# Nanobody substitutions at the surface of SecB

The target is SecB from Rhodobacterales, a chaperone that keeps proteins unfolded ahead of export. The site combines a loop and strand near its N-terminus with a neighboring helical surface that bears both hydrophobic and charged side chains.

Target sequence: MTDAAPPPADIQLSILAQFVRDLSFENPGAGMRIDSRPDLPVRIDANARQLPAEDGEQGIFEVSLKIDAKAVVENKNIYAASLDYVGIFRLTGAPQNMIEPILLAECPRILFPFARRVVADATRDGGYPPLLLDPVDFMALYRQRLDAVAAQRAQQAAGEPPAGQA

Starting nanobody (VHH) sequence: QVQLVESGGGLVQAGGSLRLSCAASGSTSNILSMGWYRQAPGKQRDFLAVILRFGLTLYADSVKGRFTISRDNAKNTAYLQMNSLKVEDTAVYYCAASLINSRRPSYWGQGTQVTVSS

Predicted structure:
Amino acid sequence: MTDAAPPPADIQLSILAQFVRDLSFENPGAGMRIDSRPDLPVRIDANARQLPAEDGEQGIFEVSLKIDAKAVVENKNIYAASLDYVGIFRLTGAPQNMIEPILLAECPRILFPFARRVVADATRDGGYPPLLLDPVDFMALYRQRLDAVAAQRAQQAAGEPPAGQA
Amino acid sequence: QVQLVESGGGLVQAGGSLRLSCAASGSTSNILSMGWYRQAPGKQRDFLAVILRFGLTLYADSVKGRFTISRDNAKNTAYLQMNSLKVEDTAVYYCAASLINSRRPSYWGQGTQVTVSS
């Protein structure tokens, strides 16, 4: 058995649409004097799913870039921003084993500058210095996810019969 | 538009090494992937390796462990390091690139000959 798919001579990736699916900003610190430098924890996650074909189109995916950012002083939330930023992408011509890395590393990289601006604007409108998210290495995040999944599968295989695998 | 120029081909003894380069010029900021392929006389073009912009690599099983693809994004250049070369590796080697938001097929170089002698 060969793992050779047809050569990826025609890998094509296009963004078809992008938008905020959900944005929330909570501001319990509004009107408070903040004299200490806050901790600014940020969590970033990306997910993708294939969308149903319409009018003969194939290779259409939804990529969701979720960002949760908080400002915390002495264990109290000063603000919390939560963003679900979505891109609709067309990806054709990629070998099967490259589809996921493109959707979960390259696509979030394309979306990130826009999501970064949404978060910066929300924090500025909340009355704070704008939070300008640092660049993210989405390939590193994707590799971390792969390592975690591989470890989980190895643990399940060692403890369960193969027929019970989800 | 992107133009690809391969270099580094030539004659090498079996067991030797060779490094191919593929320099991209033109509208290179949107390159999604760069890859290497080869075609021996009378055969179809075979996939060897591909590298995505952020460094993810994939290899054909036939060259895994012997060939390494890399890229230098500042120079818009992809490299194929070929070690432990065999006579069966004799072929014309082609570089290819795919671009983000392009309706055009992938771009191809003109090829560079690699000949491995016993």
């Amino acid at each position: 058995m060969t793992d050779a798919a047809p050569p990826p001579a025609d890998i094509q990736l296009s963004i078809l649409a992008q938008f905020v699916r959900d944005l929330s900003f909570e501001n319990p610190g509004a009107g408070m004097r903040i004299d200490s430098r806050p901790d600014l924890p940020v969590r970033i996650d990306a997910n993708a799913r294939q969308l149903p074909a319409e009018d003969g189109e194939q290779g259409i995916f939804e990529v969701s870039l979720k960002i949760d950012a908080k400002a915390v002083v002495e264990n109290k939330n000063i603000y919390a921003a939560s963003l679900d930023y979505v891109g609709i992408f067309r990806l054709t011509g990629a070998p099967q084993n490259m589809i996921e890395p493109i959707l979960l590393a390259e696509c979030p990289r394309i979306l990130f500058p826009f999501a970064r601006r949404v978060v910066a604007d929300a924090t500025r409108d909340g009355g704070y210095p704008p939070l300008l998210l640092d660049p993210v290495d989405f390939m590193a995040l994707y590799r971390q996810r792969l390592d975690a999944v591989a470890a989980q599968r190895a643990q399940q295989a060692a403890g369960e019969p193969p027929a019970g695998q989800a | 538009q992107v133009q690809l120029v391969e270099s580094g081909g030539g004659l090498v003894q079996a067991g030797g090494s060779l490094r191919l380069s593929c320099a991209a010029s033109g509208s290179t900021s949107n390159i999604l992937s760069m890859g290497w392929y080869r075609q021996a006389p009378g055969k179809q073009r075979d996939f060897l390796a591909v590298i995505l912009r952020f460094g993810l690599t994939l290899y054909a099983d036939s060259v895994k462990g012997r060939f390494t693809i890399s890229r230098d994004n500042a120079k818009n250049t992809a490299y194929l390091q070929m070690n432990s070369l065999k006579v069966e590796d004799t072929a014309v080697y082609y570089c290819a690139a795919s671009l983000i938001n392009s309706r055009r097929p992938s771009y191809w170089g003109q090829g560079t000959q690699v000949t491995v002698s016993s």

All structures and effects described here come from computational prediction, and none has been confirmed by experiment. Residues are numbered sequentially along each chain, without an antibody numbering scheme. Every substitution is in the binder, and each variant is made from and compared with the parent sequence, meaning the best design up to that point.

1. L99D and P105A, both in CDR3, decrease predicted affinity. In the parent sequence, L99 only grazes target L13, and P105 grazes target D10 and Q12. The variant cannot be placed reliably on SecB. Such light contacts explain little, although a new charge or the loss of a rigid proline could alter the loop's shape.

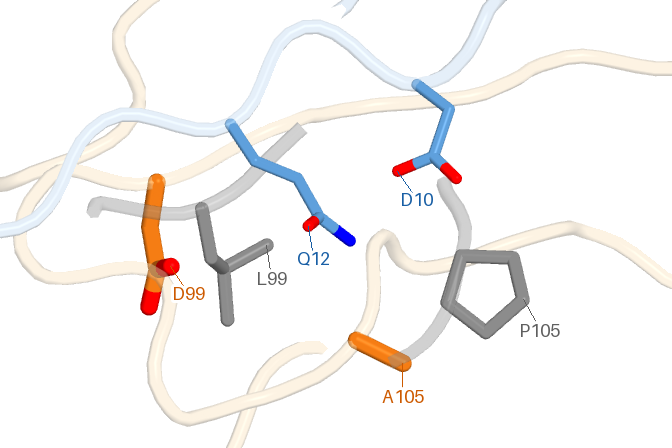
L99D and P105A near target D10 and Q12, with old side chains in gray, new ones in orange and target residues in blue. The close-ups each come from a single predicted structure, whose polar contacts are dashed; a bond that most other predictions lack is treated as absent in the text.

2. The CDR2 pair R53K and L56G is disfavored by the calculation. Binder R53 forms a salt bridge with target E106 and lies against the like-charged target R109, while binder L56 rests on target P101 and M139. No dependable binding geometry emerges for the variant. Lysine keeps the charge whereas glycine removes a whole hydrophobic side chain, so lost packing is a plausible cause, but the two effects are not separated.

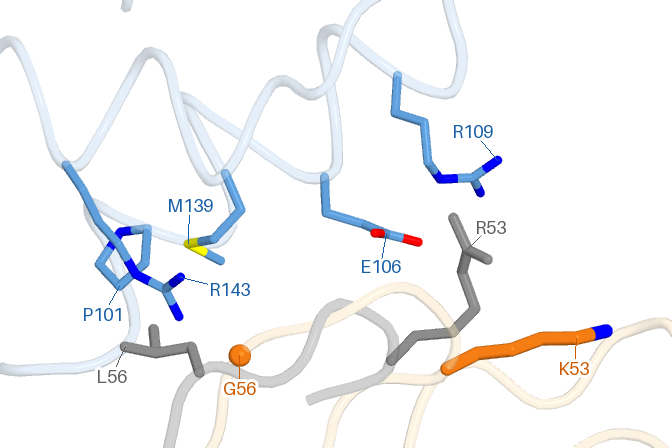
R53K and L56G with target P101, E106, R109 and M139.

3. With L32D in CDR1, predicted binding is weaker. The parent leucine sits against target I11 and E106, and the variant's position on the target is uncertain. Aspartate probably suits neither neighbor, offering little nonpolar surface to the isoleucine and bringing a negative charge toward the glutamate.

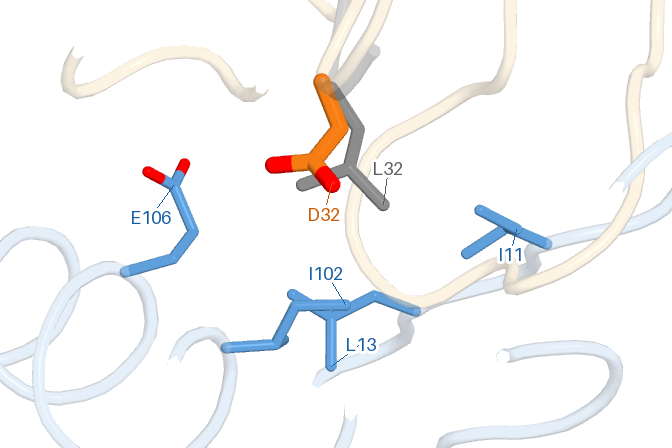
L32D superimposed on the parent's pose, with target I11, L13, I102 and E106.

4. S98D in CDR3 lowers predicted affinity. Binder S98 touches target I11 and hydrogen-bonds to its backbone, but the variant's contacts cannot be assigned with confidence. A charged aspartate cannot donate a hydrogen bond as serine can, and it may also be repelled by target D10.

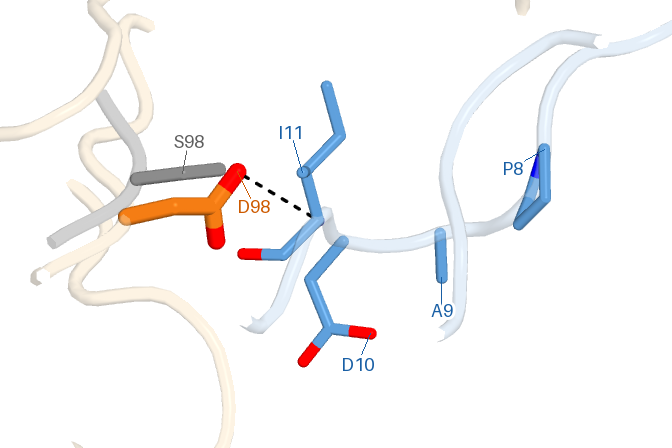
S98D with target P8, A9, D10 and I11.

5. S106D, also in CDR3, makes the nanobody less likely to bind, by the model. The serine contacts target A9 and hydrogen-bonds to the backbone of target A9 and D10. The variant yields no trustworthy complex, so repulsion between the new carboxylate and target D10 is only an inference.

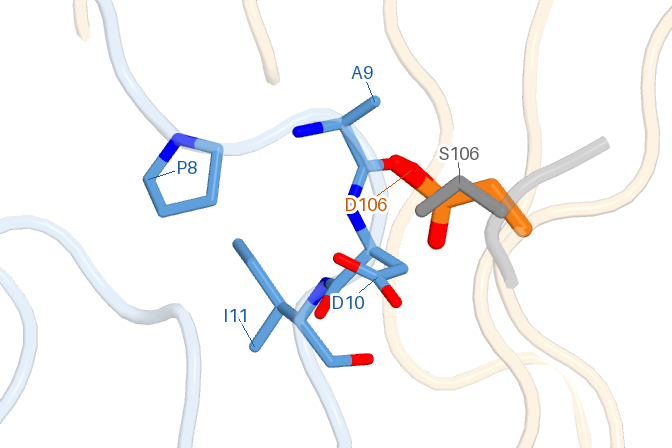
S106D beside target P8, A9, D10 and I11.

6. Predicted affinity decreases when V50E and F54Y are made together in CDR2. In the parent sequence, V50 meets target M98, and F54 lies across target E106, R109 and M139. The variant's placement is unresolved. Both substitutions add polarity where nonpolar side chains did the packing, and either could be responsible.

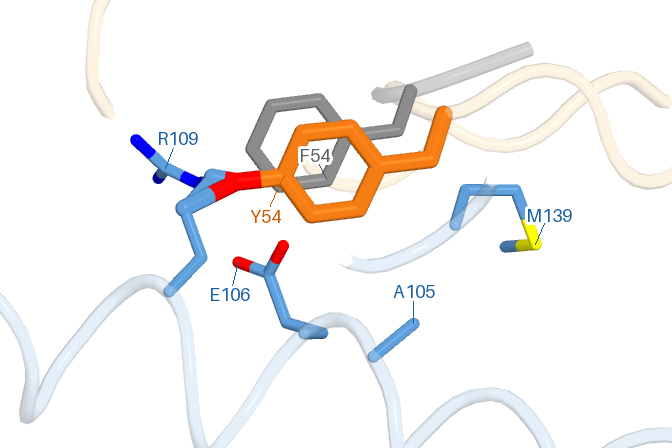
F54Y with target A105, E106, R109 and M139.

7. L32Y in CDR1 increases predicted affinity, and this variant becomes the parent sequence. Where leucine touched target I11 and E106, tyrosine lies against target L13. CDR2 contacts shift too: binder L52, F54 and L56 gain packing on target E106, I110 and I102, respectively. Binder R53 loses both its salt bridge to target E106 and its close approach to the like-charged target R109. The larger, uncharged ring may seat the nanobody better on the hydrophobic surface, which would fit the opposite result with aspartate.

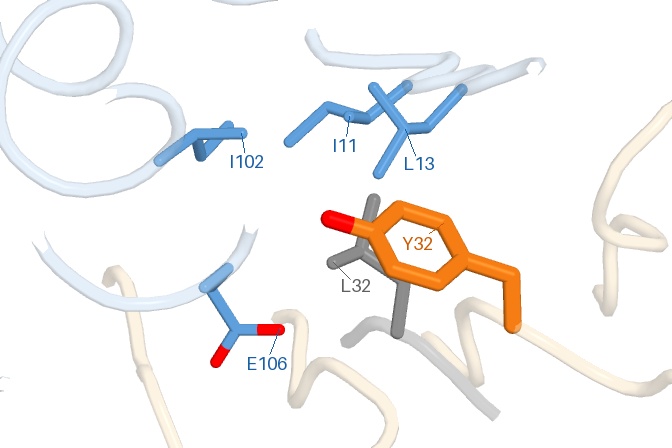
L32Y with target I11, L13, I102 and E106.

8. Predicted affinity is lower with I100V in CDR3. Isoleucine brushes target L13 and I110, whereas valine, one carbon smaller, keeps only the light touch on L13. Binder L56 also loses contact with target E106. The extra reach of isoleucine appears useful even though its contacts are slight.

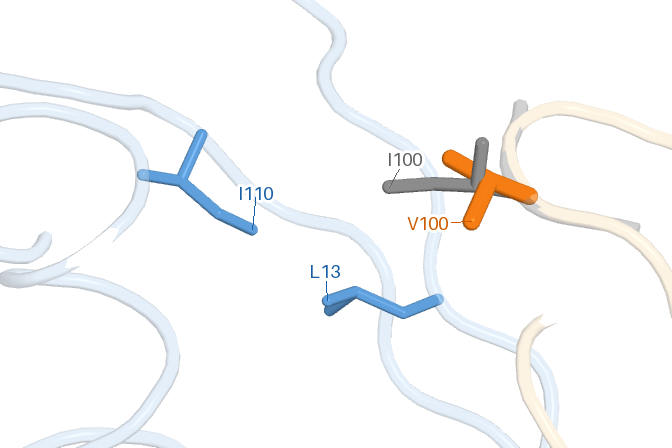
I100V with target L13 and I110.

9. S102D and S106K in CDR3 are strongly disfavored by the calculation. Binder S102 skims target Q12 and S14, and binder S106 hydrogen-bonds to target D10. Lysine might be expected to pair with that aspartate, but there is no reliable structure of the variant to show it. The parent contacts do not explain the size of the drop.

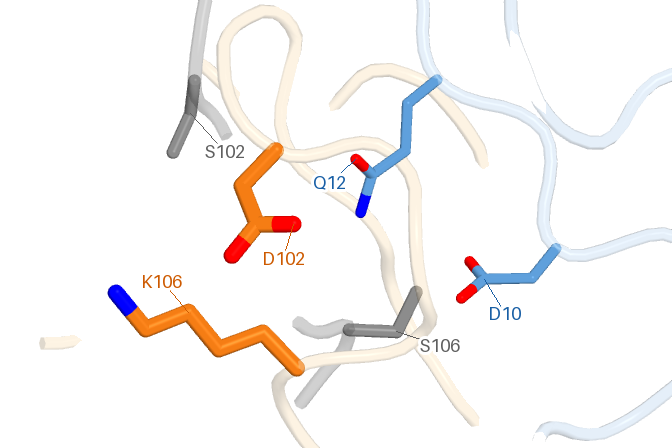
S102D and S106K superimposed on the parent's pose, with target D10 and Q12.

10. N101L in CDR3 makes predicted binding much weaker. The asparagine pairs backbone to backbone with target L13 and also hydrogen-bonds to the backbone of target I15. The variant has no well-defined position on SecB. Leucine is similar in size but lacks the side-chain amide, which suggests that this polar group helps fasten CDR3 to the target strand.

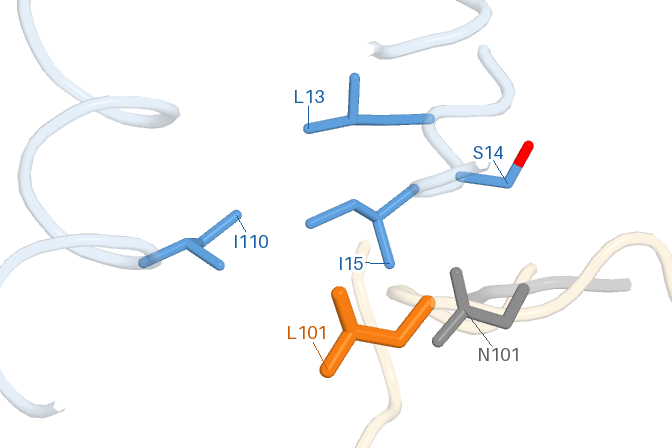
N101L with target L13, S14, I15 and I110.

11. R104S in CDR3 leaves predicted affinity essentially unchanged and is not carried forward. Arginine and serine both hydrogen-bond to target Q12 through the binder's backbone. That bond needs neither the length nor the charge of arginine, which probably explains why serine is tolerated.

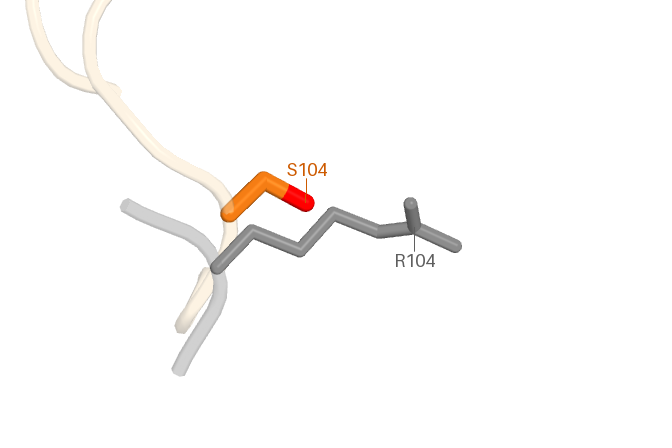
R104S, with no target residue near enough to be drawn.

12. L58Y in CDR2 and S106L in CDR3 give stronger predicted binding, and both join L32Y in the parent sequence. Tyrosine contacts target P95 and M98, as leucine did. At binder position 106, packing against target D10 replaces a hydrogen bond to it. Elsewhere, binder L56 loses contact with target I102 and E106. The larger side chains may cover the target more fully, but the gain cannot be assigned to either alone.

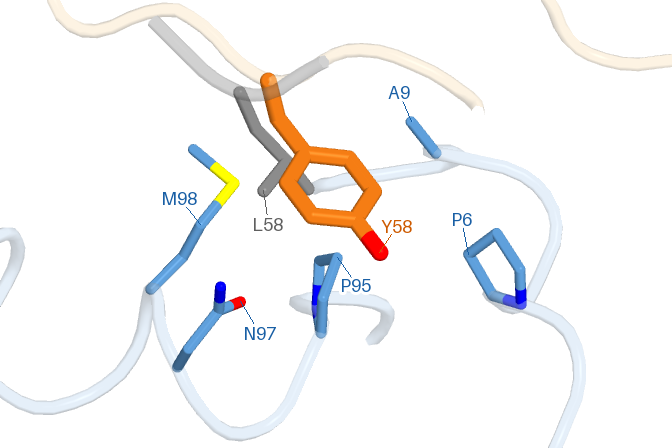
L58Y with target P6, A9, P95, N97 and M98.

13. With S33K in CDR1 and L52F in CDR2, predicted affinity decreases sharply. Serine scarcely reaches target I11, whereas lysine packs against it, hydrogen-bonds to its backbone and forms a salt bridge with target D10. Phenylalanine keeps the leucine's partners, target I11, M98, I102 and E106. Binder Y32 gains a hydrogen bond to the backbone of target L13, and binder Y37 gains one to target D10. However, Y32 loses its packing on target I11 and its hydrogen bond to target E106, binder F54 leaves target I110, and binder R53 approaches the like-charged target R109. The added bulk may disturb interactions worth more than the new polar ones.

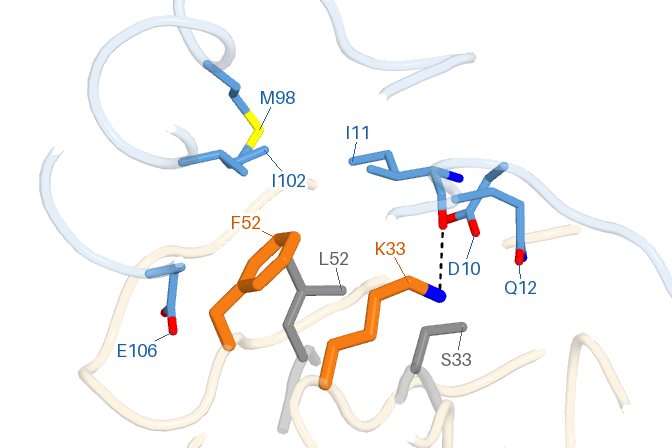
S33K and L52F with target D10, I11, M98, I102 and E106.

14. The variant carrying F54V and L56I in CDR2 is far less likely to bind, by the model. In the parent sequence, F54 covers target E106, R109 and I110, and L56 rests on target M98 and P101. The variant's arrangement is too uncertain to read. Both replacements are hydrophobic but beta-branched, and valine is much smaller than phenylalanine, so size and shape probably matter on this helical surface.

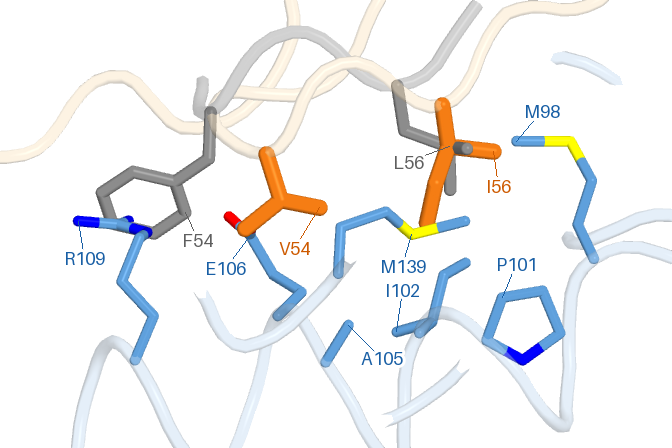
F54V and L56I with target M98, P101, I102, E106 and R109.

15. R104Y in CDR3 is disfavored by the calculation. The backbone hydrogen bond to target Q12 persists, as it does with serine, while binder Y32 loses its packing on target I11. The local contacts do not explain the result, though the bulky ring may shift the interface indirectly.

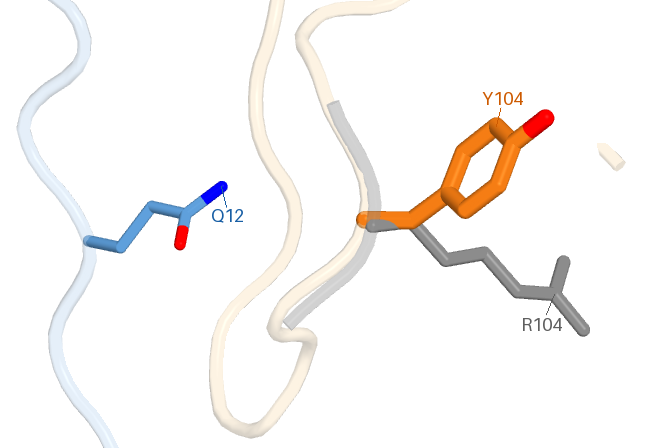
R104Y with target Q12.

16. Predicted affinity is much lower with L56F in CDR2 and P105S in CDR3. Binder L56 fits against target M98 and P101, while binder P105 has only marginal contact with target Q12. No convincing complex is predicted for the variant. Phenylalanine could crowd the helix, or removing proline could loosen CDR3. Neither position is varied alone, so the cause stays open.

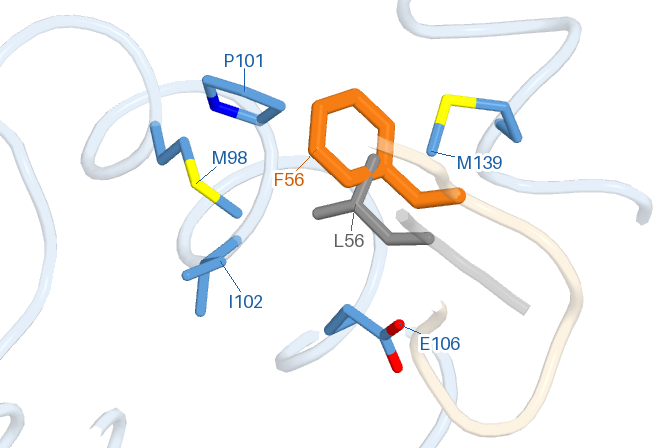
L56F with target M98, P101, I102, E106 and M139.

17. Y32E in CDR1 greatly weakens predicted binding. In the current parent sequence, the tyrosine lies against target I11 and L13 and hydrogen-bonds to target E106. The variant cannot be positioned with confidence. Glutamate presumably gives up the ring's packing and sets a negative charge near E106, echoing the result for aspartate at this position.

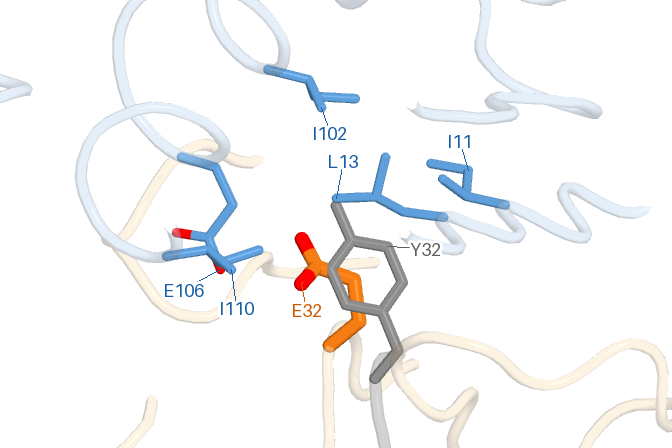
Y32E with target I11, L13, I102, E106 and I110.

18. S98N in CDR3 gives higher predicted affinity and is kept. Like serine, asparagine hydrogen-bonds to the backbone of target I11, and it adds a hydrogen bond to target D10. Binder F47 gains packing on target P8, and binder L56 regains it on target I102. The contrast with the similarly sized aspartate suggests that this spot suits a neutral side chain able to donate hydrogen bonds.

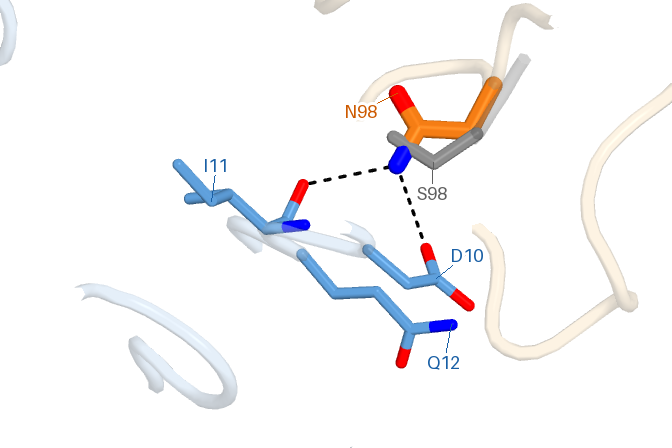
S98N with target D10, I11 and Q12.

The best design overall carries L32Y, L58Y, S98N and S106L. Its predicted affinity is far higher than that of the starting nanobody, and its interface is modelled with confidence.

Final sequence: QVQLVESGGGLVQAGGSLRLSCAASGSTSNIYSMGWYRQAPGKQRDFLAVILRFGLTYYADSVKGRFTISRDNAKNTAYLQMNSLKVEDTAVYYCAANLINSRRPLYWGQGTQVTVSS

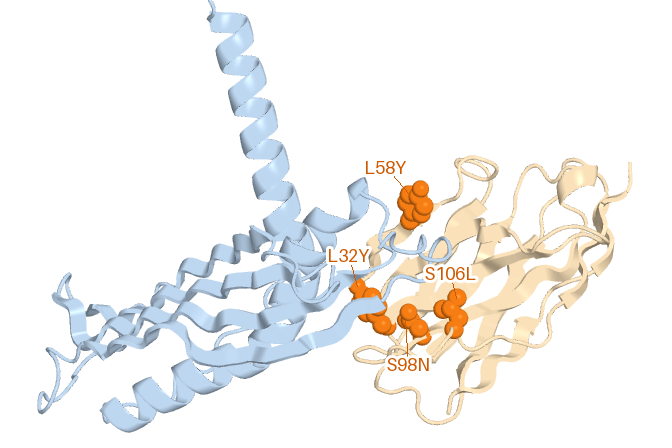
The whole final complex, with SecB in pale blue, the nanobody in pale orange and the side chains that differ from the start as orange spheres.

Along the target's N-terminal loop and strand, the predictions favor neutral hydrogen-bonding side chains at binder positions 98 and 101. N98 engages target D10 and I11, and N101 bonds to the backbone of target L13 and I15. Between them, isoleucine is preferred to valine at binder position 100, where it ends up against target L13 and I15. At binder position 32, the calculation favors tyrosine, whose ring and hydroxyl link target I11 and L13 to target E106.

On the helical surface, the favored design uses hydrophobic and aromatic side chains. Binder L52, F54 and L56 together cover target M98, P101, I102, E106, R109, I110 and M139, although the evidence for each comes only from paired substitutions. Binder Y58, on target P95 and M98, and binder L106, on target D10, are likewise favored as a pair.

The predictions argue against acidic side chains at binder positions 32, 98 and 106, which lie near target E106 or D10, and against leucine at 101 or tyrosine at 104. They also disfavor the tested pairs that reshape binder L52, F54 or L56 or remove binder P105. Overall, they favor close packing and neutral hydrogen-bond donors over added charge.